# Reading an Interface: Nanobody Substitutions Against a Putative Quinol Monooxygenase

## The starting design and how it sits

The target is a putative quinol monooxygenase from Minwuia sp.; the sequence shown may be one domain of it.

Target sequence: MSVVVLLEFKCRQEAYDGLKQTMSAILPDTAKFAGCEQIHAAADDENHSIVLYEVWDAVASQQKYIGWRQETGLMETLGPALREPPAVRTMNVLSF

The binder is a nanobody, a single antibody domain that usually meets its target through three loops: CDR1, CDR2 and CDR3.

Starting binder sequence: EVQLVESGGGLVQAGGSLRLSCVASGIDLSLTYIAWYRQPPGNERDWVATIHRDKVKLADSVKGRFTVSRDNAKNTLYLQMNSLEPEDTATYYCWDYRHMIWGQGTLVTVSS

In silico complex, binder last:
Amino acid sequence: MSVVVLLEFKCRQEAYDGLKQTMSAILPDTAKFAGCEQIHAAADDENHSIVLYEVWDAVASQQKYIGWRQETGLMETLGPALREPPAVRTMNVLSF
Amino acid sequence: EVQLVESGGGLVQAGGSLRLSCVASGIDLSLTYIAWYRQPPGNERDWVATIHRDKVKLADSVKGRFTVSRDNAKNTLYLQMNSLEPEDTATYYCWDYRHMIWGQGTLVTVSS
Repeated sequence: MSVVVLLEFKCRQEAYDGLKQTMSAILPDTAKFAGCEQIHAAADDENHSIVLYEVWDAVASQQKYIGWRQETGLMETLGPALREPPAVRTMNVLSF
Repeated sequence: EVQLVESGGGLVQAGGSLRLSCVASGIDLSLTYIAWYRQPPGNERDWVATIHRDKVKLADSVKGRFTVSRDNAKNTLYLQMNSLEPEDTATYYCWDYRHMIWGQGTLVTVSS
């Protein structure tokens, strides 16, 4: 059953433009990852925050994706840029 | 279940040292990205250090004073803090990228 994963990256002010550039560079590959059905990104410039709305075919697919990103070294860039660890919520798709 | 437990905080005078521990269960610390963050009173959290495999990176503000090590047999990450300054006063958290969790933190207070 498809799931929604909502991610919020609360970024330090001085790192925010760089984080937006990083997200633009990596998210096309996220969209192609096995099990990713949709991905949308929103920038909240006032709060230096980026929100990702992701739809995955299963939680396990998203967890495999996160493991892959860990191995590619993304967190060496992302960790120093963030004010806190990313917030995550996993929810069911609501059909309409 | 993945769990991280921080400990080792306390009150220390400026110039002193403390060693913080982050004990992990449910994950293998040698295989994951683990970070130390801190939250000074009344301020936002700030990145302190990262270890992934054998690569360690430290924030400029703590370079030369803090070191990171890992004991794989105990599945424990350490933050050795030397030459502590009042500005190092904060609650310190360890954080696991893979499962996006951290514990309740451990308070470090550096008095002048």

Residues are numbered sequentially along each chain, not by an antibody scheme. Every structure and every effect described here comes from computation; none was measured in an experiment.

The starting design has no reliable modelled placement on the target, so its contacts can't be read residue by residue. Each trial below applies one or two substitutions to the incumbent, the best design so far. Try to guess each outcome before reading the result.

## CDR2 and CDR1 at the target surface

Trial 1: In CDR2 of the starting design, what happens when H52F and K55R are made together?

Result: Predicted binding is improved, and the pair becomes the incumbent. The old side chains have no dependable contacts to compare. In the new model, the binder's Phe52 lies against target Gln70 and Glu71, while its Arg55 contacts target Glu76 and forms a salt bridge with it. Arginine's positive charge plausibly suits that acidic residue, though Lys55 was positive too. The two changes arrive together, so neither can claim the gain.

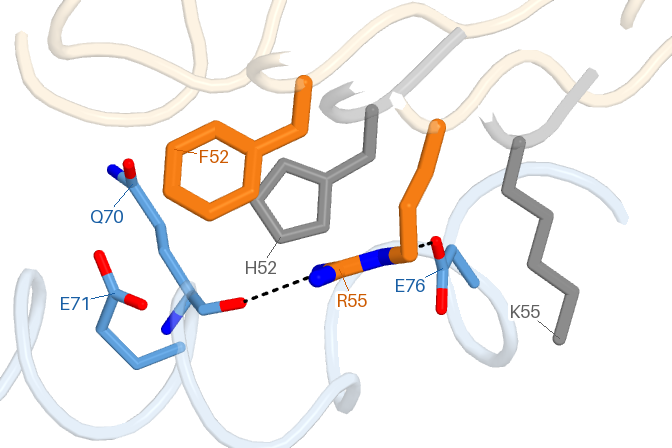
Close-up of K55R and H52F near target Gln70, Glu71 and Glu76, with the old side chains in gray, the new ones in orange and the target's residues in blue. Throughout, dashed lines are the polar contacts of just the one model drawn; some don't hold up in repeat predictions, and the text doesn't count them.

Trial 2: With Phe52 and Arg55 in place, what does Y33V do in CDR1?

Result: A large predicted gain makes this the new incumbent. The binder's Tyr33 touches target Gln70, Met75 and Glu76, and its side chain hydrogen-bonds to the backbone of Met75. Val33 gives up that bond and the Glu76 contact, but still rests on Gln70 and Met75 and keeps its own backbone hydrogen bond to Gln70. Nearby, binder Thr50 now meets Glu76, while binder Trp95 loses Pro86. The contact list alone doesn't predict so large a gain; a smaller, nonpolar side chain may simply fit better here.

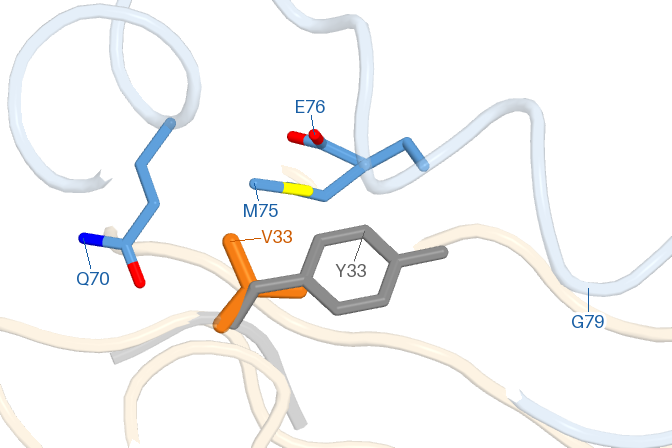
Close-up of Y33V with target Gln70, Met75, Glu76 and Gly79.

## CDR3, with a look back at CDR1 and CDR2

Trial 3: In CDR3, what follows from Y97F, which keeps the aromatic ring but removes the hydroxyl?

Result: This variant ranks worse, so the incumbent stays. The binder's Tyr97 sits against target Leu78 and Pro86; Phe97 keeps Pro86 but trades Leu78 for Met75. Elsewhere the binder gains contacts: Tyr37 hydrogen-bonds to the backbone of Gly79 and touches Glu84, and Glu44 forms a salt bridge with Arg83. These don't make up the difference. The lost hydroxyl may matter, although no hydrogen bond from it is seen in the incumbent.

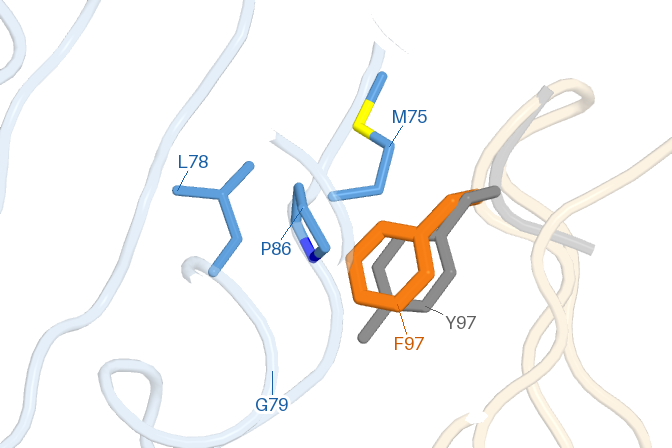
Close-up of Y97F with target Met75, Leu78, Gly79 and Pro86.

Trial 4: What is the effect of combining L31P in CDR1 with R55Y in CDR2?

Result: The pair is predicted to be highly damaging, and the incumbent is kept. In it, binder Leu31 makes a backbone hydrogen bond to target Gln70, and the Arg55 side chain bonds to the backbone of Gln70 as well as forming the salt bridge with Glu76. Neither Pro31 nor Tyr55 has a trustworthy placement. Tyrosine lacks the positive charge that pairs with Glu76, a likely part of the problem, but the trial can't separate it from the proline.

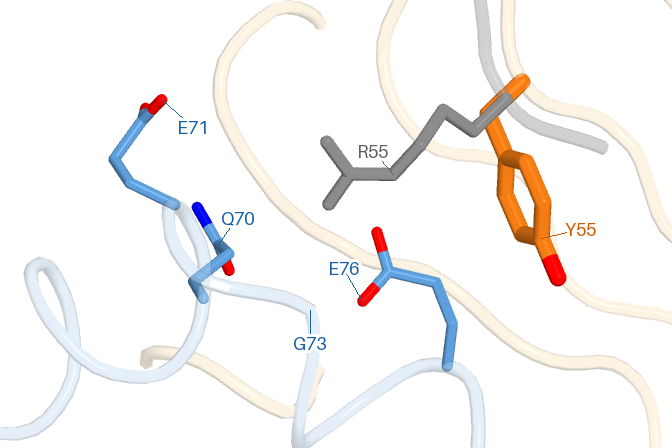
Close-up of R55Y with target Gln70, Glu71, Gly73 and Glu76.

Trial 5: Back in CDR3, how does Y97M fare, with a flexible nonpolar chain replacing the aromatic one?

Result: Y97M is expected to hurt, and the incumbent holds. Met97 leaves target Leu78 and Pro86 and rests on Met75 instead. Binder Thr32 also loses its hydrogen bond to Gln70, and binder Arg98 its contact with the same residue. There are gains: Tyr37 bonds to the Gly79 backbone, Glu44 pairs with Arg83, and Trp95 reaches Pro86. A plausible reading is that nonpolar character alone doesn't replace what tyrosine offers.

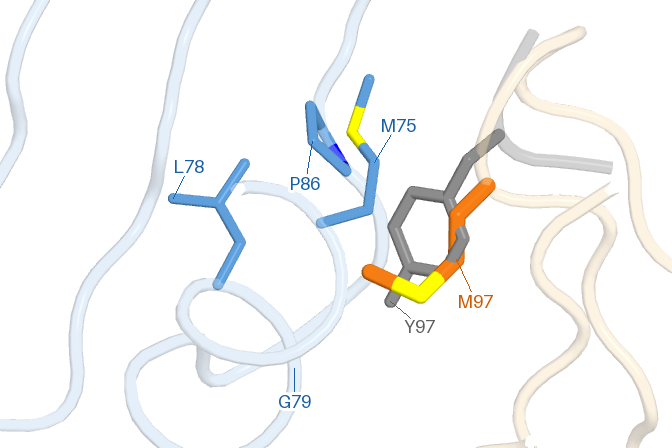
Close-up of Y97M with target Met75, Leu78, Gly79 and Pro86.

Trial 6: What if position 97 has no side chain at all, as in Y97G?

Result: Predicted binding is reduced, and the incumbent is unchanged. Where Tyr97 covers target Leu78 and Pro86, Gly97 only grazes Ile66, Gln70 and Met75. Binder Arg98 also lets go of Ile66 and Gln70. New contacts form around target Glu84, from binder Tyr37 and Arg45, and binder Glu44 pairs with Arg83. The likely cost is the missing bulk at position 97.

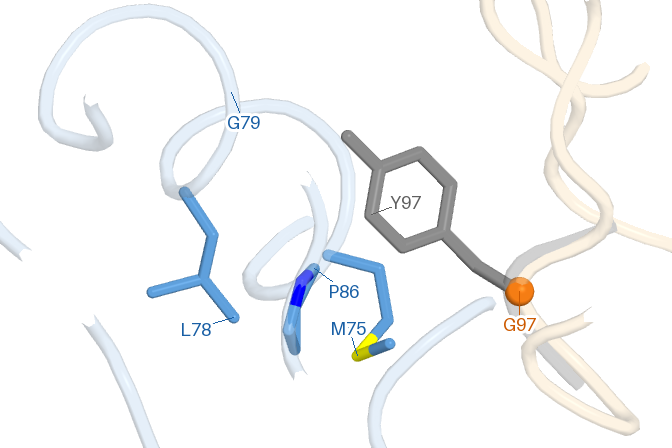
Close-up of Y97G with target Met75, Leu78, Gly79 and Pro86.

Trial 7: And if the same position carries a long, positively charged side chain, Y97R?

Result: A large predicted loss leaves the incumbent in place. The contacts of Tyr97 with target Leu78 and Pro86 have no readable replacement, because Arg97 has no dependable modelled position. A charged group is probably a poor match for the nonpolar surface of that leucine and proline.

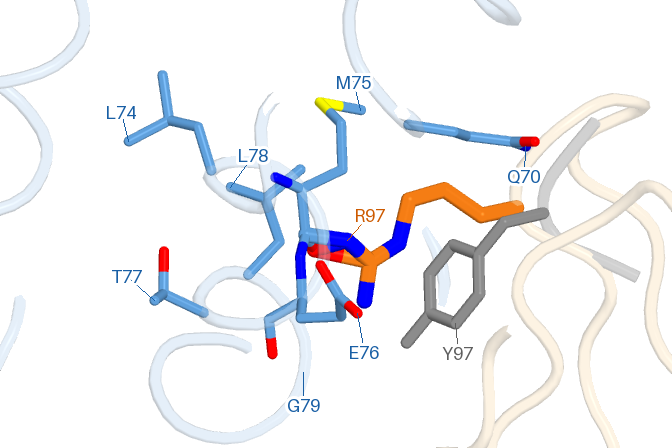
Close-up of Y97R with target Gln70, Leu74, Met75, Glu76, Thr77, Leu78 and Gly79.

Trial 8: Does Y97L, a compact nonpolar replacement, behave differently?

Result: It ranks worse than the incumbent, which carries on. Leu97 has only light contact with target Met75 and Gly79, in place of Leu78 and Pro86. Other binder contacts shift: Phe52 gains Glu76, Trp95 gains Glu84 and Met100 gains Pro86, while Thr32 loses its bond to Gln70, Arg55 its bond to the Gln70 backbone, and Tyr37 its contact with Pro85. Leucine's smaller, non-aromatic side chain probably covers this patch less well.

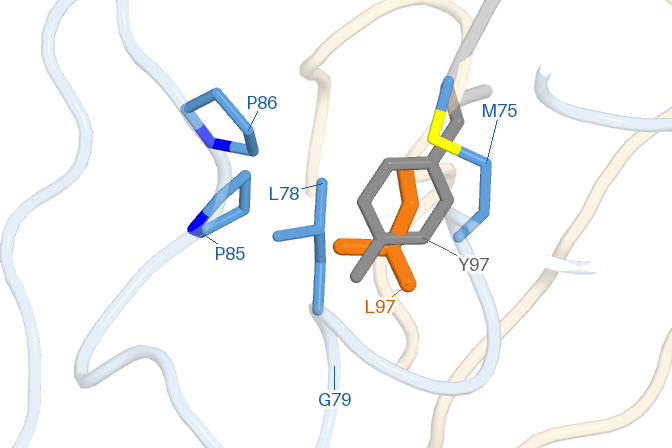
Close-up of Y97L with target Met75, Leu78, Gly79, Pro85 and Pro86.

## CDR2 and CDR1 around the acidic residues

Trial 9: In CDR2, what does T50K do by swapping a small side chain for a long, positive one?

Result: The substitution is predicted to be severely damaging, so the incumbent remains. Binder Thr50 rests against target Glu76; Lys50 has no settled placement. Opposite charges attract, yet a positive charge evidently isn't enough at this position. Lysine's greater length may be what the site can't accommodate.

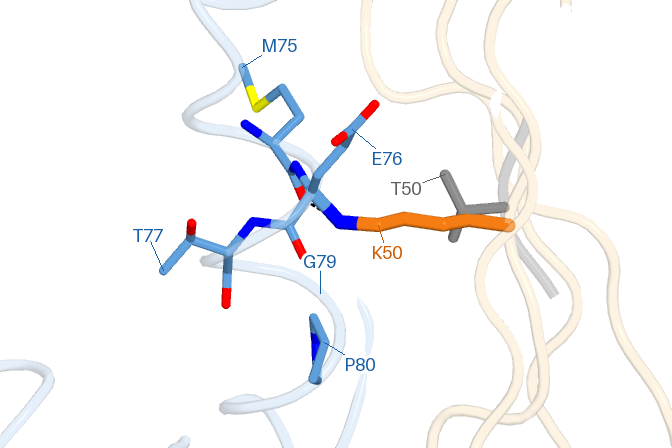
Close-up of T50K with target Met75, Glu76, Thr77, Gly79 and Pro80.

Trial 10: What happens when R53K and R55Y are made together in CDR2?

Result: The double variant ranks far worse, and the incumbent stays. Binder Arg53 forms a salt bridge with target Glu71, while Arg55 pairs with Glu76 and bonds to the Gln70 backbone. Neither replacement is confidently placed. Lys53 keeps a positive charge and Tyr55 doesn't, which makes the change at 55 the likelier culprit, but the trial doesn't isolate it.

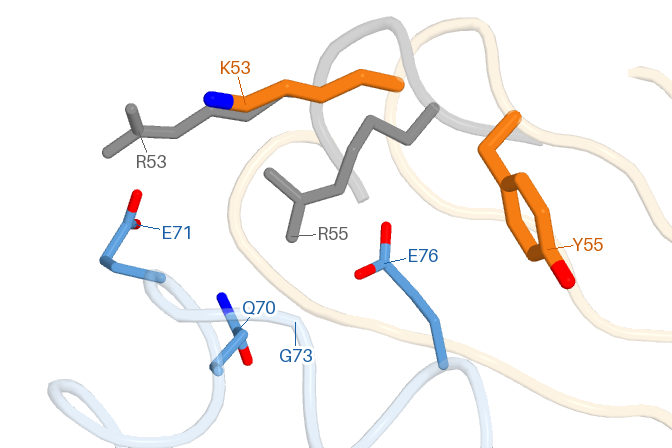
Close-up of R55Y and R53K with target Gln70, Glu71, Gly73 and Glu76.

Trial 11: In CDR1, what does V33I do, given that it adds just a little nonpolar bulk?

Result: It is expected to hurt badly, and the incumbent keeps Val33. Ile33 still touches target Gln70 and Met75, and adds Glu76, but the backbone hydrogen bond from position 33 to Gln70 disappears. Binder Phe52 gains contact with Glu76 as well. More contact therefore doesn't mean a better design here; the extra size probably disturbs a close fit.

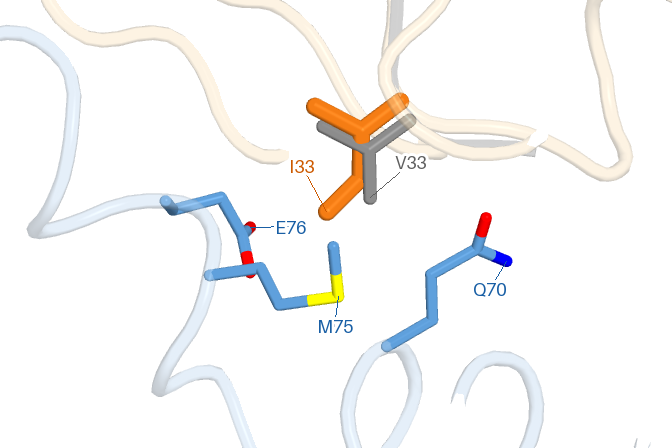
Close-up of V33I with target Gln70, Met75 and Glu76.

Trial 12: What does CDR2 lose or gain with R55Y and K57L together?

Result: There is a large predicted loss, and the incumbent is retained. Binder Arg55 provides the salt bridge to target Glu76 and the bond to the Gln70 backbone, while Lys57 rests on Pro80. Tyr55 and Leu57 have no reliable positions. Together they remove two positive charges from a region with acidic target residues, a plausible cause, but their separate shares are unknown.

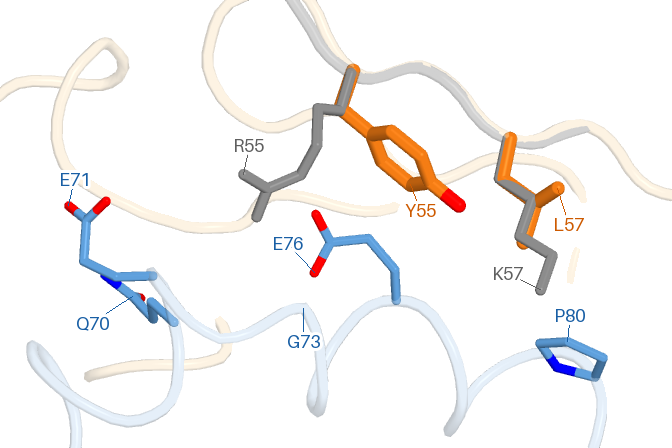
Close-up of R55Y and K57L, the variant laid onto the earlier design's pose, with target Gln70, Glu71, Gly73, Glu76 and Pro80.

Trial 13: In CDR1, how much does T32L matter, with a polar side chain becoming nonpolar?

Result: Predicted binding is essentially unchanged, so the incumbent stays. Thr32 hydrogen-bonds to target Gln70, whereas Leu32 has no lasting contact with the target. The neighboring backbone bond from binder Val33 to Gln70 is lost too. The contacts would suggest a penalty, and they don't explain why none appears.

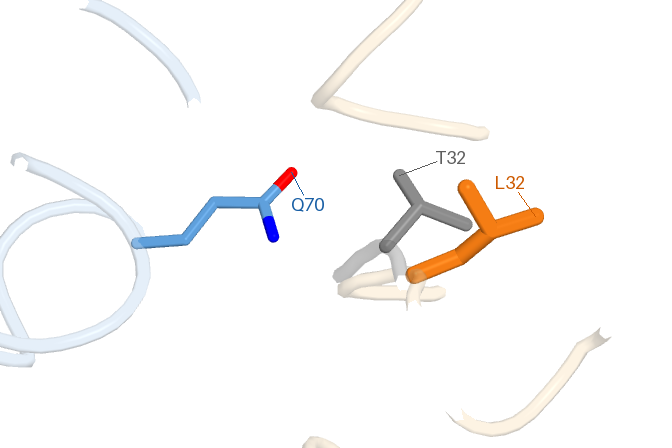
Close-up of T32L with target Gln70.

## The far end of CDR3 and the loop edges

Trial 14: In CDR3, what does M100Q do by exchanging a nonpolar side chain for a polar one of similar length?

Result: M100Q is predicted to be advantageous and joins the incumbent. Both binder Met100 and Gln100 lie against target Val88, so the listed contacts don't account for the improvement. Polarity is the clearest chemical difference, though how it helps is left open.

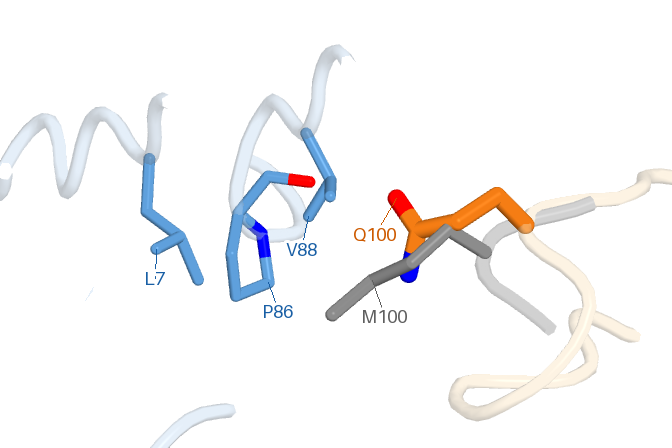
Close-up of M100Q with target Leu7, Pro86 and Val88.

Trial 15: With Gln100 now carried forward, what do T32V in CDR1 and K57Q in CDR2 do together?

Result: The pair ranks worse, and the incumbent is kept. Binder Thr32 loses its hydrogen bond to target Gln70, and Val32 only skims that residue. Lys57 lightly touches Glu76 and Pro80; Gln57 sits more firmly on Glu76 but is uncharged. Losing a positive charge near an acidic residue may hurt, though this trial alone can't separate the two changes.

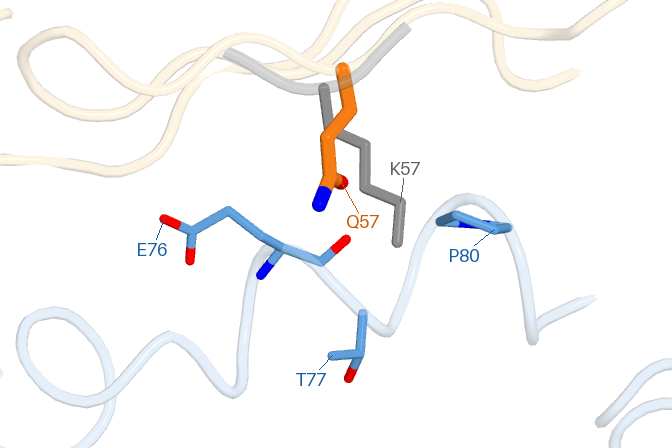
Close-up of K57Q with target Glu76, Thr77 and Pro80.

Trial 16: What if T32V is paired instead with H99N in CDR3?

Result: The pair is predicted to be tolerated, with about the same ranking, and the incumbent stays. Val32 again replaces a hydrogen bond to target Gln70 with a glancing contact, while neither His99 nor Asn99 touches the target steadily. Set beside the previous trial, this casts more suspicion on K57Q than on T32V, without proving it.

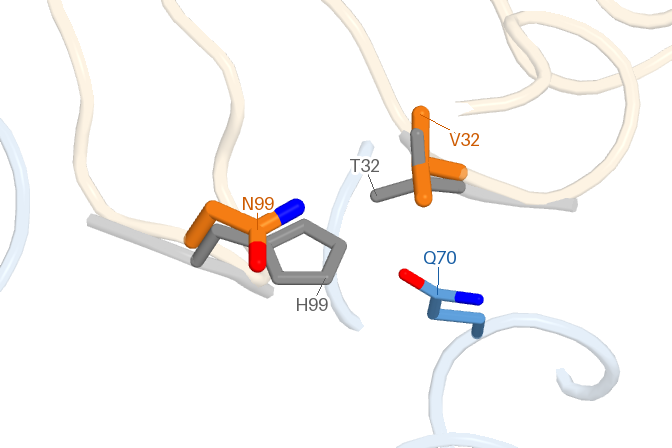
Close-up of T32V and H99N with target Gln70.

Trial 17: In CDR3, what follows from R98A together with H99N?

Result: No clear change is predicted, and the incumbent stands. Binder Arg98 hydrogen-bonds to both the side chain and the backbone of target Gln63 and rests on Ile66; Ala98 merely brushes Gln70. Position 99 has no steady contact either way. The contacts don't explain how so much can be given up at no apparent cost.

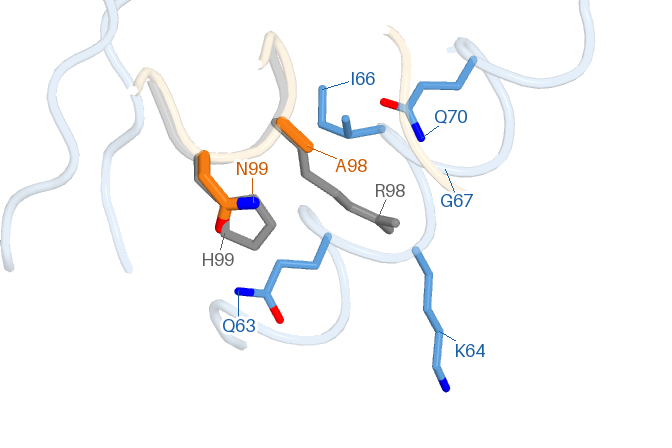
Close-up of R98A and H99N with target Gln63, Lys64, Ile66, Gly67 and Gln70.

## The best design overall

The overall best is the incumbent from trial 14, which carries H52F, K55R, Y33V and M100Q. It ranks far better than the starting design, and its modelled interface is moderately confident.

Final binder sequence: EVQLVESGGGLVQAGGSLRLSCVASGIDLSLTVIAWYRQPPGNERDWVATIFRDRVKLADSVKGRFTVSRDNAKNTLYLQMNSLEPEDTATYYCWDYRHQIWGQGTLVTVSS

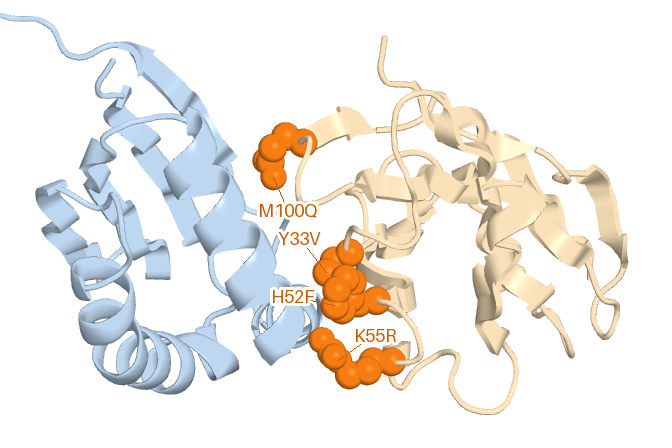
The whole final complex, with the target in pale blue, the binder in pale orange and the side chains that differ from the start as orange spheres.

## What this target wants from a binder

The predictions favor a binder whose CDR1 and CDR2 cover target Gln70, Glu71, Met75 and Glu76, while CDR3 reaches Leu78, Pro86 and Val88.

At position 33, they favor valine: both the larger tyrosine and isoleucine rank far worse. Position 50 favors small threonine over long lysine, even beside an acidic residue. Arginines at 53 and 55 suit Glu71 and Glu76. Tyrosine at 55 appears only in strongly damaging pairs, so avoiding it is sensible but not proven in isolation. Keeping Lys57 also looks prudent, with the same caution. Phe52 belongs to a favorable pair, and its own share is unknown.

In CDR3, tyrosine is the best choice tested at 97. Phenylalanine, methionine, leucine and glycine all rank worse, and arginine far worse, so a charge there is best avoided. Glutamine is favored over methionine at 100. Positions 32 and 98 seem more forgiving, despite their hydrogen bonds.

The broader lesson is to match charge at the acidic residues, respect size at 33 and 50, and not judge a design by its number of contacts.